A phenylalanine on one strand of the target, a KOW domain-containing protein from Eubacteriales, sits among several aromatic side chains of the starting nanobody.

Target sequence: MDIGDRVTITNYGHIDNKNVRSRDKGTIVDIVEFKGMYSICVEVDRHIKGHNGNGRGKDGHCVWVSPKTLALEVKKDNKKKRYE

Starting nanobody: QVQLVESGGGLVQAGGSLRLSCAASGFTSPILFGYWYRQAPGKEREWVAAIAMWYGKTEYADSVKGRFTISRDNAKNTVYLQMNSLKPEDTAVYYCYVYSGRGYWGQGTQVTVSA

Folding the sequences together gives this model.
């Protein structure tokens, strides 16, 4: 996972934001690793009453999550996933 | 002014419990990770527990698993350590450490466990 990657929110983790939904889509705007811990900031496409990603994302759209809550989009498969 | 204040230390008999608190104030960037470390007399400071502040995942040193629980309250900007089934070897100064763009240490709180 890299900054700029498109992702989908999954059910596999706790998210400390009541407005985020499973299958919400977003873009990774920050990745932080420190002393064995990880946190990923996602700028969600819709407004979720979140934060601004410490200045790295659109205000109201950002949330800090674990890597386990995210599924990377395959660039060419995004719309194909809707039909499977 | 960035400040970390630990509290809740003290003297307790073996088998007892203590709850440590680390109240953070003055931070302008989000605290992403909280940690507890401890240092016994004559020993190196050692990691005890860690928490991802915004989604709650925890990690523990093997020596404390099942006995200690790290937690947080983001509304109060506070990290906790619930210590149960305490042993004399848990005697140490306990330090809060948080990551917010860089790492910050608290001043420590003494925990003494007697037989």
């Amino acid at each position: 996972m890299d900054i700029g990657d498109r992702v989908t929110i999954t059910n596999y983790g706790h998210i400390d934001n009541k407005n985020v939904r499973s299958r919400d889509k977003g873009t990774i705007v920050d990745i932080v690793e420190f002393k064995g811990m990880y946190s990923i900031c996602v700028e969600v496409d819709r407004h979720i009453k979140g934060h601004n990603g410490n200045g790295r994302g659109k205000d109201g759209h950002c949330v800090w999550v674990s890597p386990k809550t995210l599924a990377l989009e395959v660039k060419k498969d995004n719309k194909k996933k809707r039909y499977e | 002014q960035v400040q970390l204040v630990e509290s809740g230390g003290g003297l307790v008999q073996a088998g007892g419990s203590l709850r440590l608190s680390c109240a953070a104030s003055g931070f302008t960037s989000p605290i992403l990770f909280g940690y507890w470390y401890r240092q016994a007399p004559g020993k190196e400071r050692e990691w005890v527990a860690a928490i991802a502040m915004w989604y709650g995942k925890t990690e523990y040193a093997d020596s404390v698993k099942g006995r200690f629980t790290i937690s947080r309250d983001n509304a109060k900007n506070t990290v906790y350590l619930q210590m149960n089934s305490l042993k004399p070897e848990d005697t140490a100064v306990y330090y809060c450490y948080v990551y917010s763009g860089r790492g910050y240490w608290g001043q420590g709180t003494q925990v003494t466990v007697s037989a």

All structures and binding effects here are model predictions, so experiments might disagree. Numbering runs sequentially along each chain, not by an antibody scheme. Every change is to the binder, starting from the best design so far.

## Mutant 1

Q: In CDR1, P30 touches target N54, L32 touches target V32 and W64, and F33 nestles among target V32, F34, M37, Y38 and S39. Is changing P to D at position 30, L to P at 32 and F to S at 33 neutral for binding?

A: No, it is predicted to be very detrimental. D30 hydrogen-bonds to target H51, but S33 only grazes target V32 and the binder shifts. Lost hydrophobic packing probably contributes.

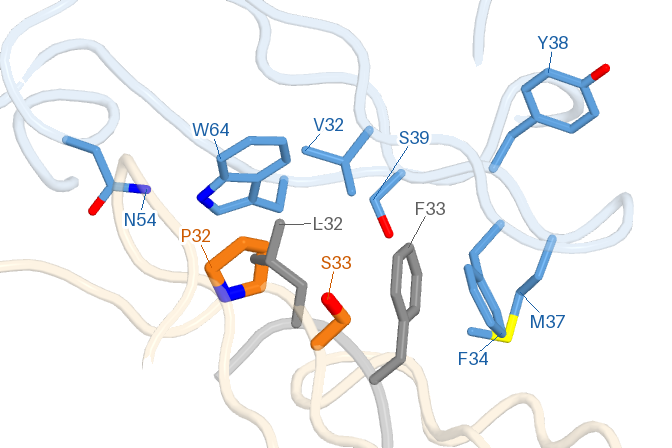
F to S at 33 and L to P at 32 near target V32, F34 and W64, with old side chains gray, new ones orange and target residues blue. The close-ups each come from a single predicted structure, whose polar contacts are dashed; the description keeps to bonds found in a majority of the models.

## Mutant 2

Q: Binder Y35 and Y55 hydrogen-bond to the target backbone at F34 and Y38 respectively, while Y99 touches target V32 and F34. Would binding be better or worse after Y to S at position 35 and Y to F at 55 and 99?

A: Neither, predicted binding is similar. Both bonds disappear, but F55 still packs against target S39, V65 and S66, suggesting the ring matters more than its hydroxyl.

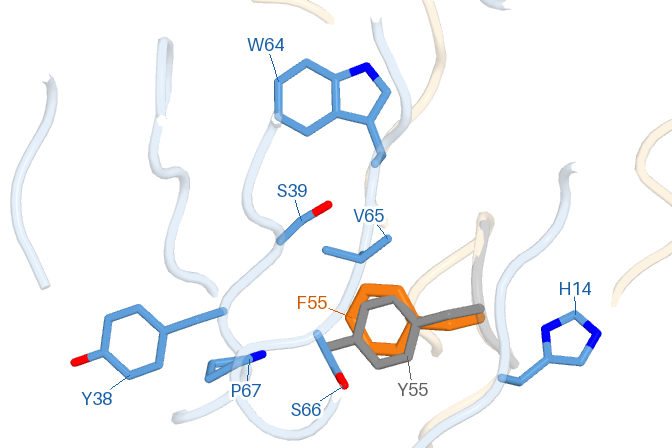
Y to F at 55, near target Y38, V65 and S66.

## Mutant 3

Q: Binder L32 contacts target V32 and W64, Y55 bonds to target Y38, and G103 grazes target F34. Does changing L to M at position 32, Y to T at 55 and G to L at 103 tighten binding?

A: No; predicted binding is much weaker. The binder cannot be placed reliably, so contacts offer no explanation.

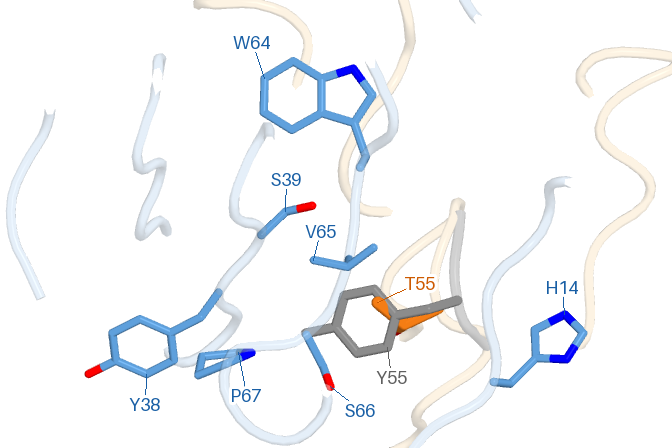
Y to T at 55, overlaid on the earlier pose near target Y38 and S66.

## Mutant 4

Q: In CDR2, Y55 lies against target Y38, S39, V65 and S66. Is Y to D at position 55 a neutral change?

A: No, it is predicted to be detrimental. D55 hydrogen-bonds to target S66 but loses the other partners. A short, charged side chain apparently cannot replace the ring's broad packing.

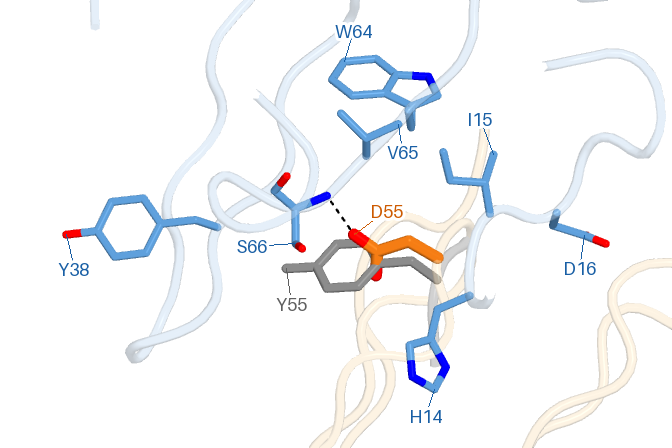
Y to D at 55, near target Y38, V65 and S66.

## Mutant 5

Q: Binder I51 brushes target M37, and Y55 bonds to target Y38. Would binding be better or worse after I to K at position 51 and Y to E at 55?

A: Much worse, by prediction, with no dependable pose. An acid at 55 may again be unfavorable, though the lysine could also contribute.

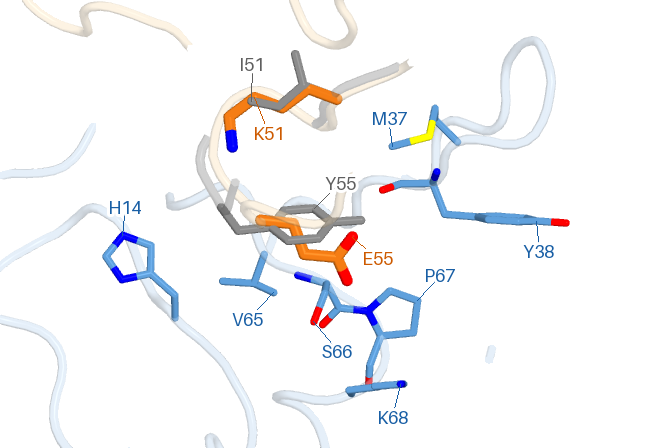
Y to E at 55 and I to K at 51, overlaid on the earlier pose near target M37 and Y38.

## Mutant 6

Q: Binder S29 lightly touches target N54, A52 target M37 and Y38, and G103 target F34. Does changing S to A at position 29, A to D at 52 and G to D at 103 tighten binding?

A: No; computed binding is far weaker, and the pose is uncertain. Placing charges beside hydrophobic target residues may be costly.

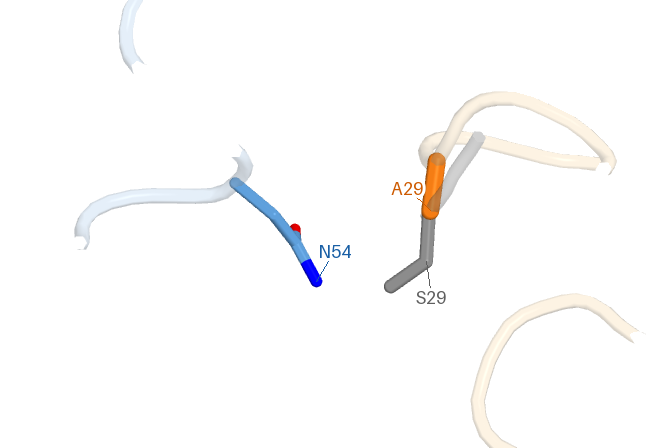
S to A at 29, overlaid on the earlier pose near target N54.

## Mutant 7

Q: Binder P30 rests on target N54, and binder W54 on target W64. Is changing P to S at position 30 and W to Y at 54 neutral?

A: No, it is predicted to be detrimental. The S30 backbone bonds to target N54 and Y54 touches target D16 and W64, but binder Y35 loses its bond and some packing. Neither change can be singled out.

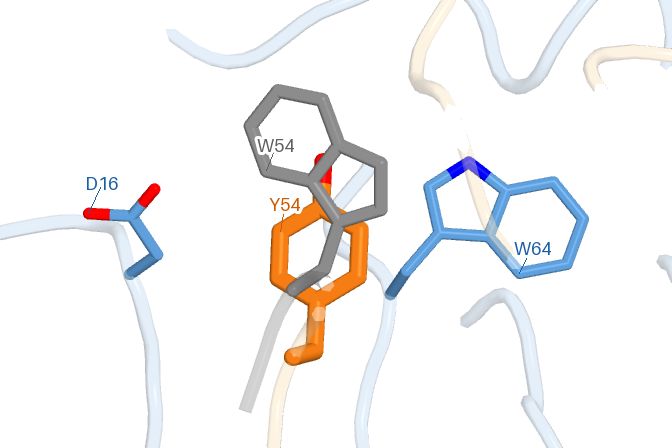
W to Y at 54, beside target D16 and W64.

## Mutant 8

Q: In CDR3, Y97 lies against target F34 and K35, and G103 skims F34. Would binding be better or worse after Y to R at position 97 and G to Y at 103?

A: Much worse, the model predicts, and no reliable pose emerges. Losing the ring at 97 or crowding at 103 could disrupt packing around target F34.

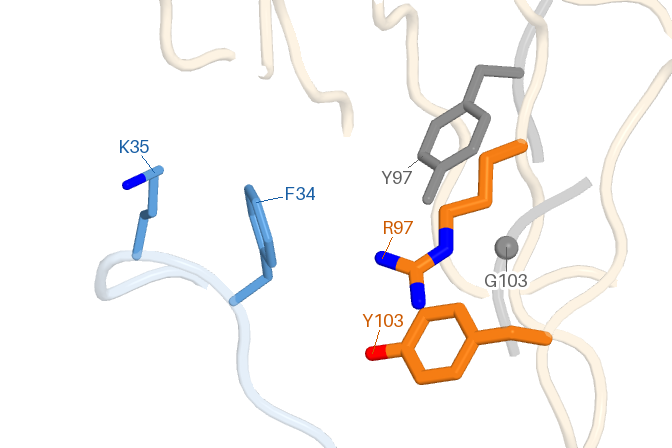
Y to R at 97 and G to Y at 103, near target F34 and K35.

## Mutant 9

Q: Binder L32 touches target V32 and W64, and Y35 touches target F34, K35 and M37. With L to A at position 32 and Y to F at 35, does the mutant bind more tightly?

A: No, predicted binding is essentially unchanged, so the starting design remains the best design so far. A32 keeps only target W64, and F35 only target F34. The binder shifts and its S29 hydrogen-bonds to target N52 and N54, perhaps compensating.

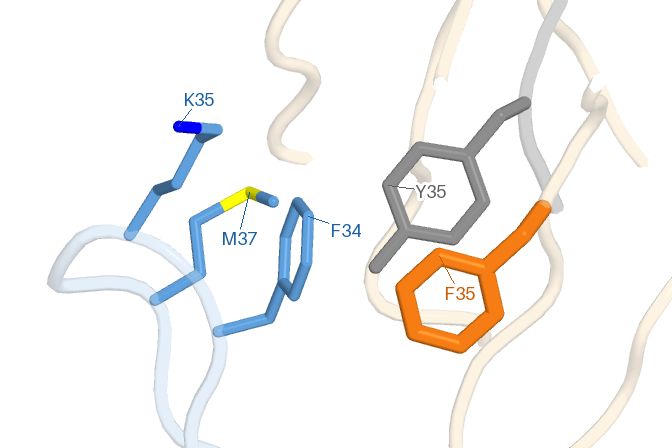
Y to F at 35, beside target F34, K35 and M37.

## Mutant 10

Q: In CDR2, I51 and K57 graze target M37, while G56 has no steady partner. Is changing I to L at position 51, G to D at 56 and K to E at 57 neutral?

A: No, it is predicted to be beneficial, and all three changes carry forward. D56 touches target H14, E57 hydrogen-bonds to target S66, and binder W54 gains a backbone-to-backbone bond with target D16. The acids may suit this polar edge.

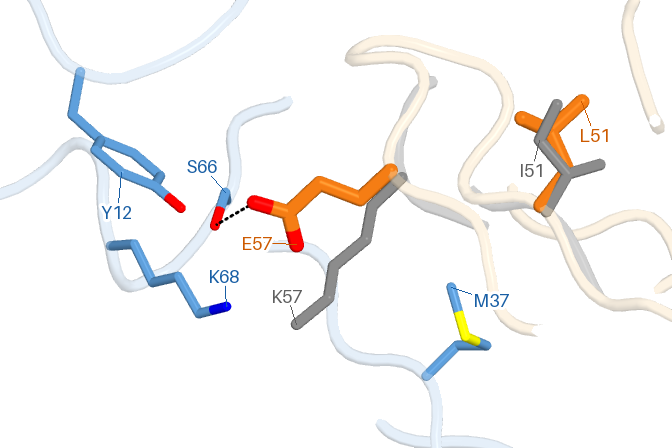
K to E at 57 and I to L at 51, near target M37, S66 and K68.

## Mutant 11

Q: Binder P30 touches only target N54. Would binding be better or worse after P to H at position 30?

A: Much better, by prediction, and the change is kept. H30 packs against target H51 and N54 and hydrogen-bonds to target N54 and W64. Unlike proline, histidine offers a flat ring with hydrogen-bonding nitrogens, which likely explains the gain.

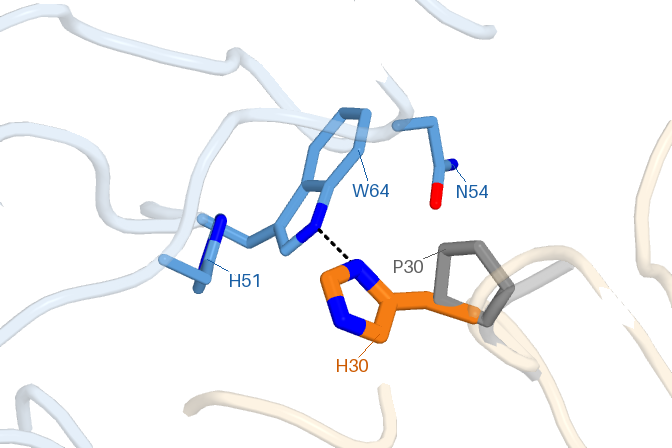
P to H at 30, among target H51, N54 and W64.

## Mutant 12

Q: Binder L51 scarcely reaches target M37. With L to I at position 51, does the mutant bind more tightly than the best design so far?

A: No, computed binding is essentially unchanged, and L51 stays. Isoleucine makes the same faint contact, suggesting that mutant 10 owes its gain to D56, E57 or both.

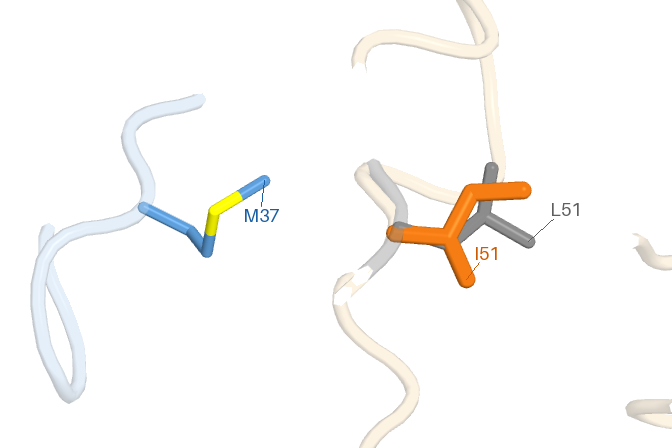
L to I at 51, near target M37.

## Mutant 13

Q: Binder Y55 contacts target Y38, S39, V65 and S66, and Y97 contacts target F34 and K35. Is changing Y to W at position 55 and Y to M at 97 neutral?

A: No, it is predicted to be detrimental. M97 keeps both partners, whereas W55 loses target Y38 and S39. Tryptophan may be too bulky, though its effect is not isolated.

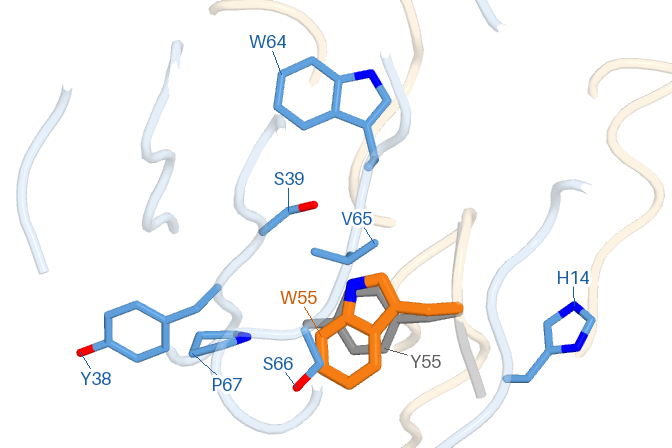
Y to W at 55, near target Y38, S39 and V65.

## Mutant 14

Q: Binder W54 touches target D16 and W64, and Y55 bonds to the backbone of target Y38. Would binding be better or worse after W to Y at position 54 and Y to H at 55?

A: Better, the model predicts, and both changes carry forward. The smaller rings preserve those contacts, while binder E57 gains contacts with target S66 and K68. Together they may let CDR2 settle more snugly.

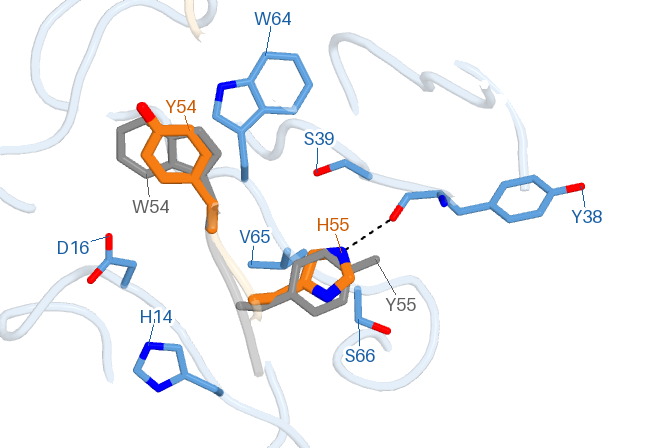
Y to H at 55 and W to Y at 54, near target D16, Y38 and W64.

## Mutant 15

Q: Binder H30 engages target H51, N54 and W64, and H55 engages target Y38, V65 and S66. Does changing H to S at position 30 and H to G at 55 tighten binding?

A: No; predicted binding is far weaker. S30 keeps only target W64, and G55 makes little contact. Salt bridges from binder E57 and R72 to target K68 and D16 also vanish, so one or both rings may brace the wider interface.

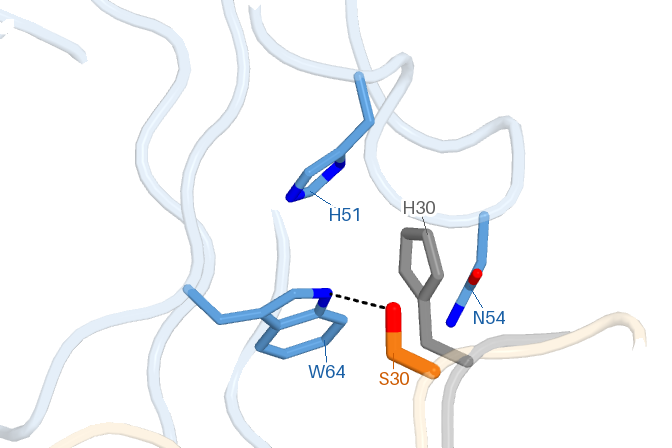
H to S at 30, among target H51, N54 and W64.

## Mutant 16

Q: Binder F33 fills the patch around target V32 and F34, Y54 touches target D16 and W64, and E57 pairs with target K68. Is changing F to D at position 33, Y to K at 54 and E to Y at 57 neutral?

A: No, it is predicted to be very detrimental, with no trustworthy pose. Trading packed rings for charges and removing a salt bridge are plausible causes.

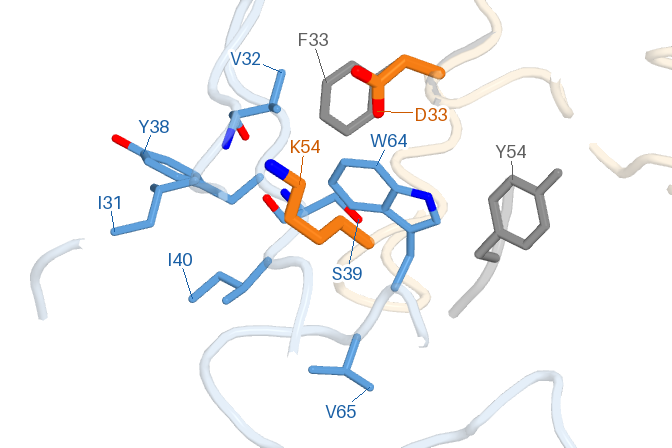
F to D at 33 and Y to K at 54, overlaid on the earlier pose near target V32, Y38 and W64.

## What this target wants

The best design overall is mutant 14, predicted to bind far better than the start. It carries H30, L51, Y54, H55, D56 and E57.

Final sequence: QVQLVESGGGLVQAGGSLRLSCAASGFTSHILFGYWYRQAPGKEREWVAALAMYHDETEYADSVKGRFTISRDNAKNTVYLQMNSLKPEDTAVYYCYVYSGRGYWGQGTQVTVSA

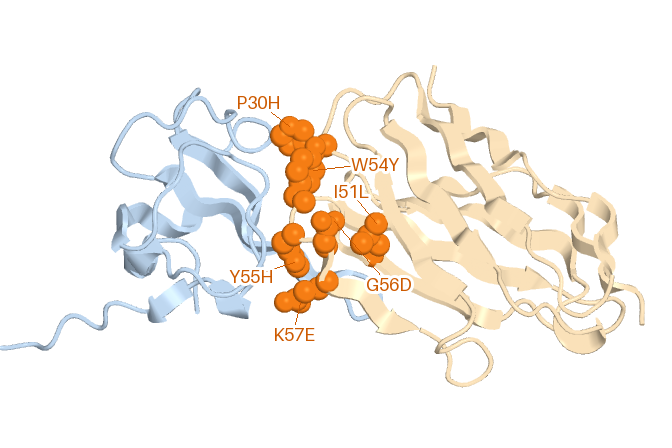
The final complex, with the target pale blue, the binder pale orange and side chains that differ from the start as orange spheres.

The predictions favor a hydrophobic core, with binder F33, supported by L32, Y35, Y97 and Y99, covering target V32, F34 and M37. The clearest single gain is histidine at 30, facing target H51, N54 and W64. In CDR2 they favor modest rings, with Y54 against target W64 and H55 bonding to the backbone of target Y38, followed by acids at 56 and 57 near target H14 and K68.

Position 51 accepts leucine or isoleucine, and the hydroxyls at 35 and 99 appear dispensable. The predictions argue against aspartate at 55. Less certainly, because those changes come in combinations, they also disfavor other nonaromatic residues or tryptophan at 55, losing the ring at 33 or 97, and replacing glycine at 103.